# Redesigning a minibinder against a Necator americanus START domain protein

The target was a START domain protein from the hookworm Necator americanus. Its site combined exposed loops, the edge of a strand and a hydrophobic stretch of helix.

Target sequence, possibly one domain of the protein: MASLDAVAVGDEAMKDLIALVESGEDGWKELWTDDGIVFHTKKGVEPCLVDIIRCRFMLEDTDLATVKAMVTPWLPYRMQWDEILQKCELVEELDKGYRLMHHVTKKKFPLSPRDSVDVVSTVCEPNRVLVSARSVPTAGPAPTSDIIRTYQHLGAYCFCVSGEHNVEFTMYFQCDLNISAPAFIQKLIDKAKPRLMCDKAKSLRRAIKKIQIDAAHLEKW

Starting 85-residue minibinder: SEEDRIIVELTAAAVRRLSPERRERFKRIARRLVRRGLTEEGANEAADAFPDAQARQNFLLFYVARRRRHGRPGAIRLLLELIEQ

Predicted complex (target, then binder):
């Protein structure tokens, strides 16, 4: 029962990601750029009114198979470079090759550690890979008092071949951080989200040049 | 200052729900912050009096909001006055 619900959540999340990627530039507002990492926001629409943050940057001298392995959360590489994460654990393998993952973040003042339980799915095309994650509130492990349980409506990557040896990487983040605070405090928190994404983007860009990927994890499609 | 009053009262309620031991630990650290000044380390130490992550998060957000607007421990002093009465 819970497994069927999670697969349906994964299907819907990927459908939403594809629609978002293919809608072009309508509604995106530029925030700022830092070291070639470009940030935009777009207003959320029903059923999630939380703003979507988009972070885009170039990964040099790499290919889609390498980048896919680097960001796949059940492979050992994600925990080697993603300095935001404290833990990234497989909860359950689902139908259609989907996986239910438990992501736990480190404390980052003033933000306490957070976790989510997310179904992850991947679509591989000749020149593009899409990875989507969406929280499944009914799935385990249960929330604990030590970590703030969050709802990630969309946590996603789209990465595309760019030129001869480069990959253009885009992150999307649409997450309710579950903070019980007046609206003006919420606005302070909303400014913290791009900073976390920026740290993550810089870490990936550094790591792609250093981490060796096991040949068994370099998939072809 | 309606927003300021609401936030201080919500924080005071959270402190009152602490066990007596944790409440006294919080008060001791908060008095030190008022006396010696606001620091990130001191704020983390005060937040650790709360046993759950949501309460710790709420206190740290209160601290950041008050630090930026006032630059002084006035809101923490008011909080102490409310919980010590």

All structures and effects on binding described here came from computational prediction, not laboratory measurement.

In the starting model, binder helix 4 ran across target loop residues 109–112 and 145–148 and reached target Ile185 and Ile189. Binder helix 3 met target Lys107 and Phe109, while helix 1 lay against target Phe184. Each round changed the binder, starting from the best design so far.

## Round 1: Thr39 to Ser

Binder Thr39, in a loop, had no stable contact with the target. Serine gave a better predicted binder and was kept. It made no contact either, but binder Arg56 gained a salt bridge to target Asp146, and binder Leu10 and Leu61 met target Pro182 and Pro110, respectively. Any benefit was probably indirect.

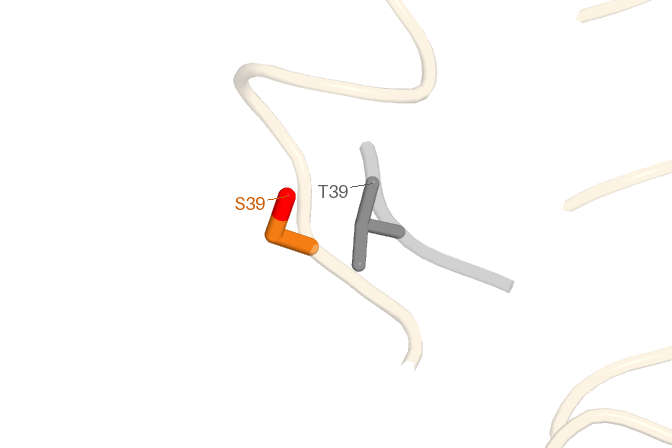
Thr39 to Ser, with the old side chain gray and the new one orange; target residues, blue in close-ups, are too distant to appear. The close-ups each come from a single predicted structure, whose polar contacts are dashed; some don't hold up in repeat predictions, and the text doesn't count them.

## Round 2: Ala53 to Asp, Arg56 to Glu, Gln57 to Leu

All three sat in binder helix 4. Ala53 made backbone hydrogen bonds to target Ser112 and Ser145 and nestled against residues 146–148. Arg56 paired with target Asp146, while Gln57 touched target Leu111 and hydrogen-bonded to Arg114 and the Ser112 backbone.

The variant was a far poorer predicted binder and was dropped. It could not be placed reliably. Acids near target Asp146 may have been repelled, and leucine could not supply glutamine's side-chain hydrogen bonds.

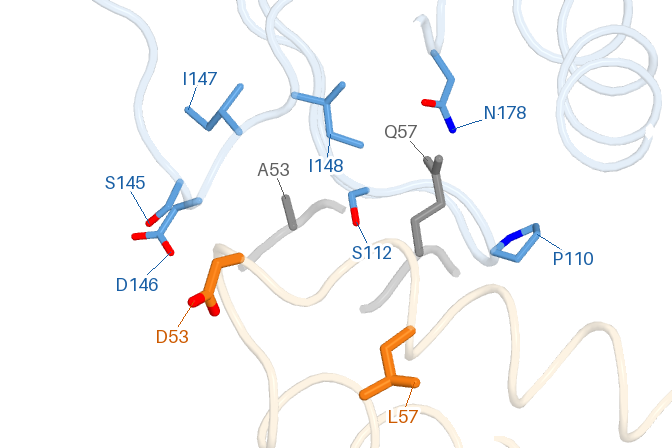
Ala53 to Asp and Gln57 to Leu, overlaid on the earlier pose near target Pro110, Ser112 and residues 145–148.

## Round 3: Arg67 to Ala, His70 to Arg

Neither of these helix 4 residues touched the target consistently. Together, the changes were predicted to be beneficial and were carried forward. The new side chains also stayed clear of the target, so contacts did not explain the gain.

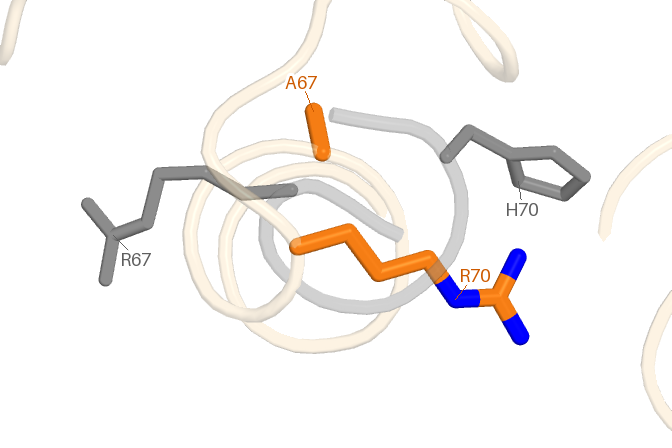
Arg67 to Ala and His70 to Arg, with no target residue close enough to draw.

## Round 4: Gln54 to Tyr, Asn58 to Ser, Val64 to Phe

In binder helix 4, Gln54 grazed target Ile148, Asn178 and Ser180, Asn58 had no steady partner, and Val64 rested on target Phe109 and Pro110. This set was expected to reduce affinity sharply and was discarded.

Binder Tyr54 packed against target Ile148 and hydrogen-bonded to Asn178. However, binder Phe64 touched only target Pro110, and binder Asn44 also lost its hold on target Phe109. Disturbed packing around that ring may have outweighed the additions.

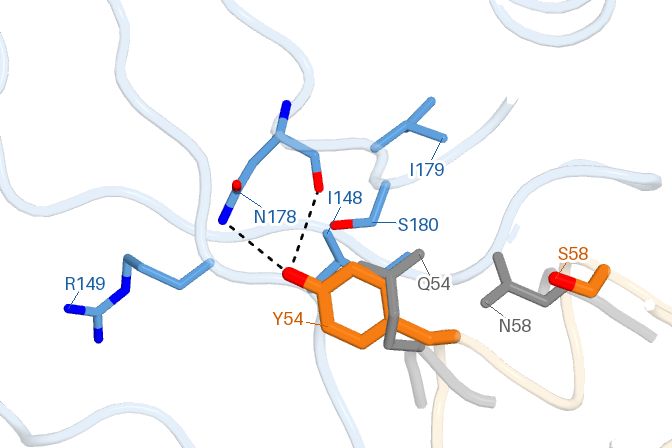
Gln54 to Tyr and Asn58 to Ser beside target Ile148, Asn178 and Ser180.

## Round 5: Glu3 to Ile, Leu61 to Glu, Arg66 to Gln

Binder Glu3 in helix 1 brushed target Phe184, and Arg66 in helix 4 leaned on it. Binder Leu61 lay against target Pro110, Ile185 and Ile189. Predicted to bind far more weakly, the variant was set aside. No dependable pose emerged. Putting a charge into Leu61's hydrophobic surroundings was a plausible cause, though it was not tested alone.

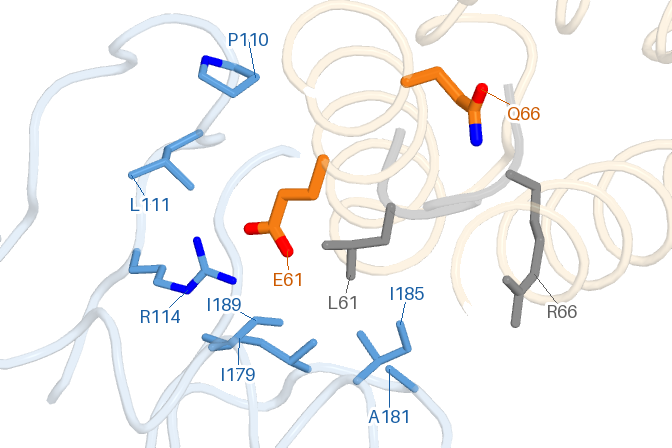
Leu61 to Glu and Arg66 to Gln, with target residues including Pro110, Ile185 and Ile189.

## Round 6: Arg56 to Leu

Binder Arg56 formed the salt bridge to target Asp146. This single change was predicted to be strongly deleterious and was not kept. The binder's placement became uncertain, probably because leucine offered the aspartate neither a positive charge nor side-chain hydrogen bonds.

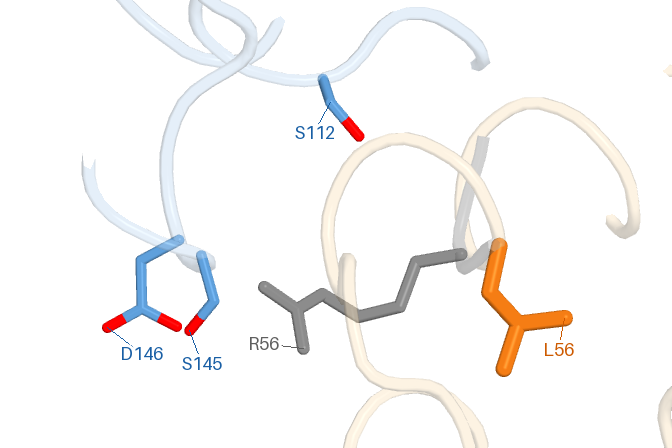
Arg56 to Leu, overlaid on the earlier pose near target Ser112, Ser145 and Asp146.

## Round 7: Glu3 to Lys, Asn44 to Ser

Binder Glu3 skimmed target Phe184. Asn44, in binder helix 3, hydrogen-bonded to target Lys107 and lay against Phe109. The pair produced a much poorer predicted binder and was dropped.

Binder Lys3 packed against target Phe184, but Ser44 only grazed its predecessor's partners, perhaps because it was too short. Binder Arg56 also exchanged its salt bridge for a hydrogen bond to the target Asp146 backbone.

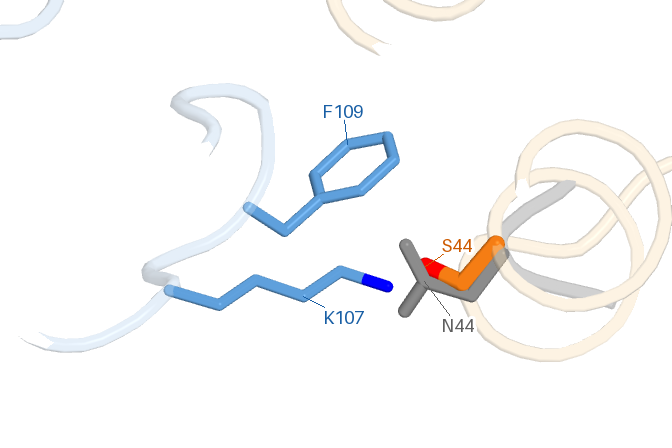
Asn44 to Ser beside target Lys107 and Phe109.

## Round 8: Arg56 to Ala

This change shortened the helix 4 side chain that paired with target Asp146. It was expected to reduce affinity greatly and was rejected. Binder Ala56 made only glancing contact with target Ser112. A new salt bridge between binder Asp48 and target Lys107 did not compensate. Together with the leucine result, this suggested that arginine's long, charged side chain mattered here.

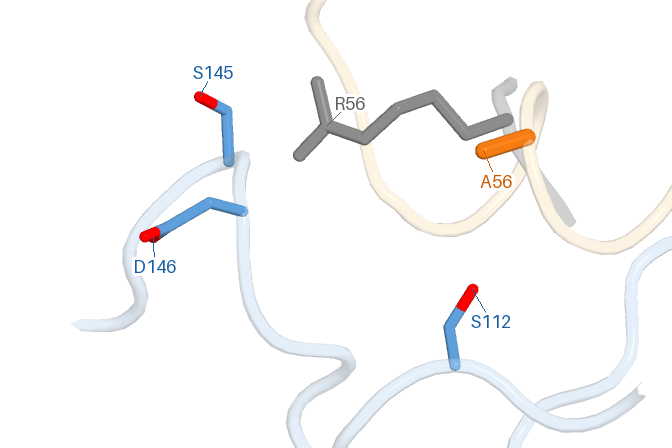
Arg56 to Ala near target Ser112, Ser145 and Asp146.

## Round 9: Glu3 to Trp, Ala53 to Trp

Binder Glu3 lightly touched target Phe184, while Ala53 sat close enough to target Ser112 and Ser145 for backbone hydrogen bonds. The variant was predicted to bind much more weakly and was discarded. Its pose was unresolved. A bulky ring at position 53 may have prevented that close approach, although Trp3 could also have contributed.

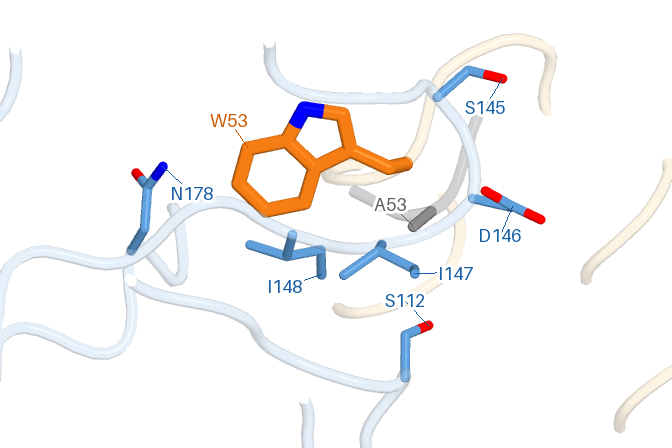
Ala53 to Trp beside target Ser112 and residues 145–148.

## Round 10: Glu40 to Asp, Leu60 to Tyr, Leu61 to Glu

Glu40, in binder helix 3, rested on target Phe109. Binder Leu60 covered target Phe109 and Pro110, and Leu61 spanned target Pro110, Ile185 and Ile189. The combination was predicted to be highly deleterious and was dropped. As with the earlier Glu61 variant, no reliable pose was found, again suggesting that this hydrophobic patch disfavored charge.

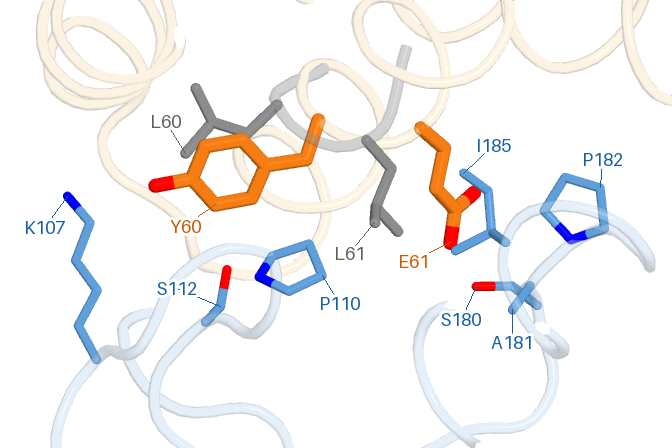
Leu61 to Glu and Leu60 to Tyr, with target residues including Lys107, Pro110 and Ile185.

## Round 11: Pro51 to Trp, Arg68 to Lys

Binder Pro51, in the loop before helix 4, grazed target Ser145 and Asp146. Arg68, in helix 4, brushed target Phe109. The result was a far poorer predicted binder, and neither change was kept.

Both replacements retained those faint contacts, while binder Leu61 lost target Pro110. This explained little, though removing a rigid proline might have unsettled the loop leading into Ala53.

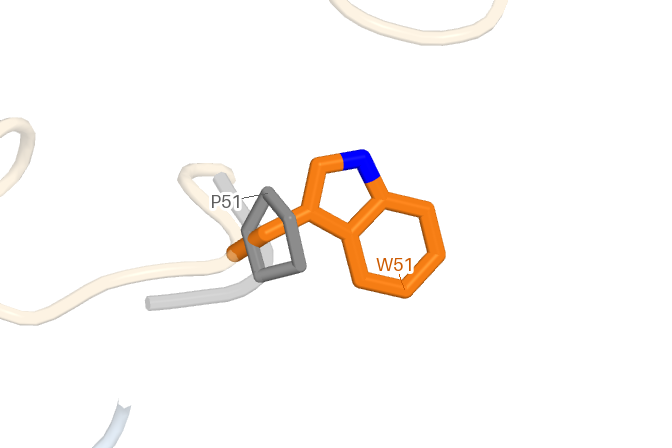
Pro51 to Trp, with no target residue close enough to draw.

## Round 12: Glu40 to Asp, Arg56 to Lys, Tyr63 to Trp

Binder Glu40 and helix 4 residue Tyr63 both touched target Phe109, and Arg56 paired with target Asp146. These changes were expected to reduce affinity and were not adopted.

Binder Asp40 and Trp63 still met target Phe109, but Lys56 formed no salt bridge and only brushed target Ser112. Positive charge alone seemed insufficient, perhaps because lysine lacked arginine's reach and forked hydrogen-bonding group.

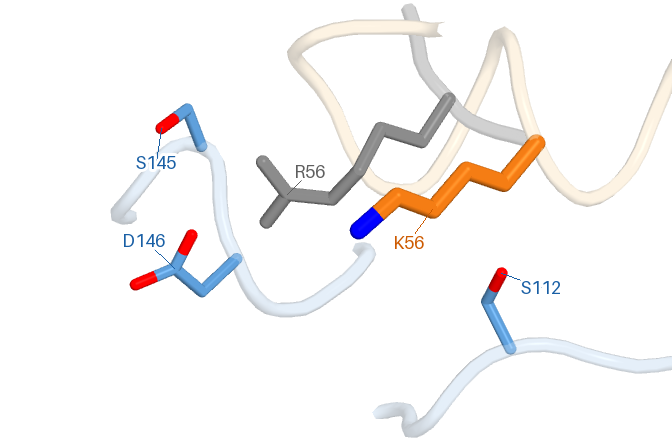
Arg56 to Lys near target Ser112, Ser145 and Asp146.

## Round 13: Arg66 to Lys

Binder Arg66 leaned on target Phe184. The change was predicted to be neutral, and arginine stayed. Lys66 had no lasting contact with the target, suggesting that the original contact contributed little.

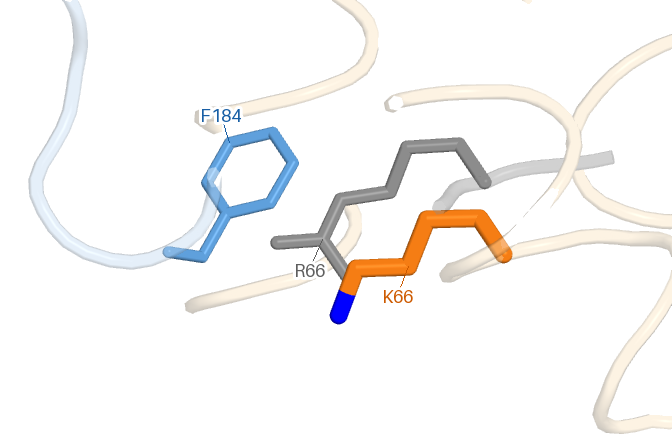
Arg66 to Lys near target Phe184.

## Round 14: Arg68 to Lys, Pro73 to Glu, Arg77 to Glu

Binder Arg68 skimmed target Phe109, while Pro73 and Arg77, in helix 5, had no steady target partners. The variant was predicted to bind more tightly and became the best design so far.

Binder Lys68 grazed target Leu188, and neither glutamate engaged the target. Binder Ile6 gained contact with target Phe184, and binder Phe62 with target Ile185, while binder Tyr63 left target Phe109. Closer packing against the target helix may have helped, but no single change could be credited. Lys68 had also appeared in round 11's poorer predicted binder.

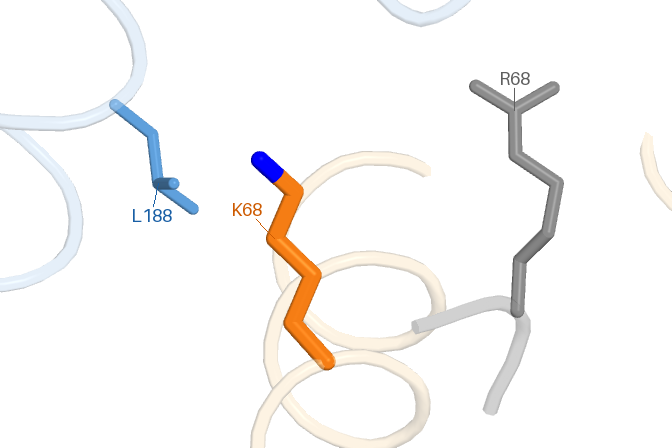
Arg68 to Lys near target Leu188.

## Round 15: Gln54 to Asn, Phe62 to Leu, Ile76 to Thr

Binder Gln54 now lay against target Ile148, and Phe62, also in helix 4, against target Pro182 and Ile185. Ile76, in helix 5, had no stable target contact. The set was predicted to be deleterious and was dropped.

Binder Asn54 still met target Ile148, but Leu62 only brushed Ile185. Binder Glu3, Ile6 and Ile7 all lost target Phe184, with Glu3 and Ile7 meeting target Pro182 instead. Losing the aromatic ring may have let helix 1 shift.

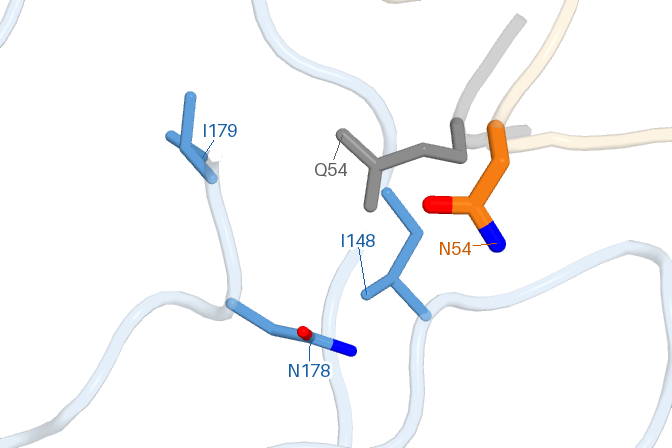
Gln54 to Asn beside target Ile148, Asn178 and Ile179.

## Round 16: Ala49 to Ser, Phe62 to Leu

Ala49, in binder helix 3, made no steady target contact, whereas Phe62 packed against target Pro182 and Ile185. The pair was expected to reduce affinity substantially and was discarded.

Neither replacement held a target contact, and binder Asn44 lost its hydrogen bond to target Lys107. Leucine again seemed unable to fill phenylalanine's space, although Ser49 may have added to the loss.

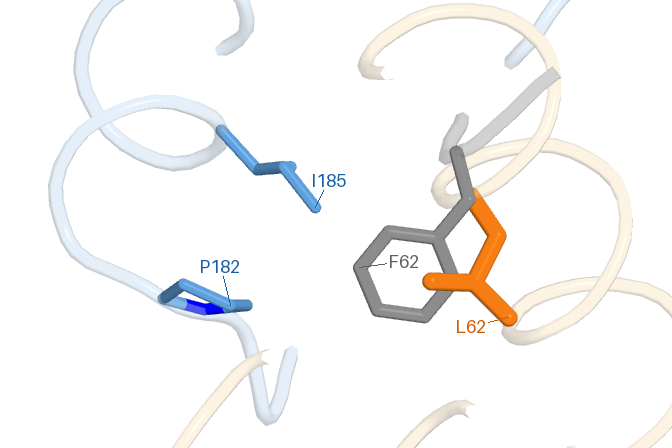
Phe62 to Leu near target Pro182 and Ile185.

## Round 17: Glu9 to Arg, Gln54 to Asn, Glu81 to Ala

Binder Glu9 in helix 1 and Glu81 in helix 5 had no steady target contacts, while Gln54 touched target Ile148. Predicted binding was essentially unchanged, and the changes were not adopted. Binder Asn54 preserved the contact, and the other replacements made none. This apparent tolerance made Asn54 a less likely cause of the loss in round 15.

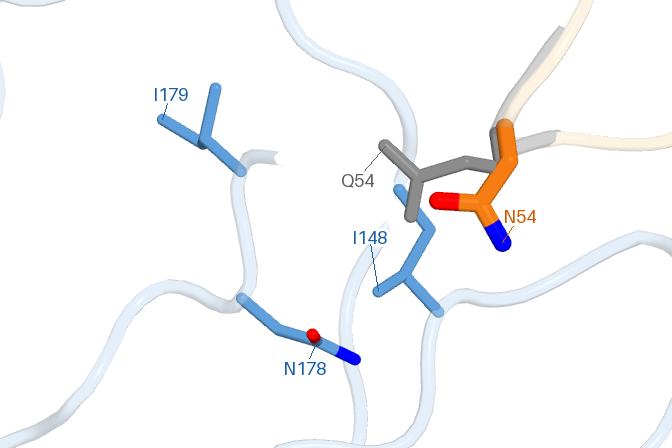
Gln54 to Asn alongside target Ile148, Asn178 and Ile179.

## The resulting design

The round 14 design was best overall, a far better predicted binder than the start, with a confidently modelled interface. It carried Thr39 to Ser, Arg67 to Ala, His70 to Arg, Arg68 to Lys, Pro73 to Glu and Arg77 to Glu. None of these made a firm target contact, so their effects were probably indirect.

Final sequence: SEEDRIIVELTAAAVRRLSPERRERFKRIARRLVRRGLSEEGANEAADAFPDAQARQNFLLFYVARAKRRGREGAIELLLELIEQ

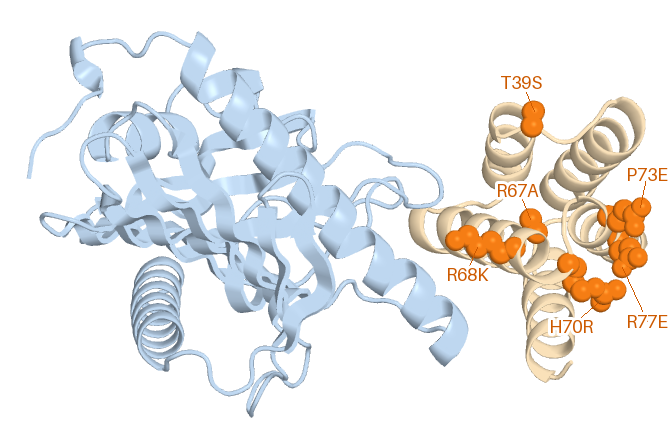
The final complex, with the target pale blue, the binder pale orange and side chains that differ from the start as orange spheres.

## What this target wants from a binder

The predictions favored preserving the contact face of binder helix 4. The clearest preference was for Arg56 opposite target Asp146, supported by both single changes there. The remaining preferences rested on contacts and combined changes, so they were less certain.

On the polar side, the models favored a small Ala53 with its backbone close to target Ser112 and Ser145, Gln57 hydrogen-bonding to target Ser112 and Arg114, and Asn44 reaching target Lys107. On the hydrophobic side, they favored Leu60 and Val64 over target Phe109 and Pro110, Leu61 against target Ile185 and Ile189, and aromatic Phe62 against target Pro182 and Ile185. Binder Ile6 and Ile7 covered target Phe184.

The predictions argued against replacing Arg56 and, more tentatively, against bulk or negative charge at binder position 53, an acid at 61, shorter side chains at 44 or 62, and large rings at 51 or 64.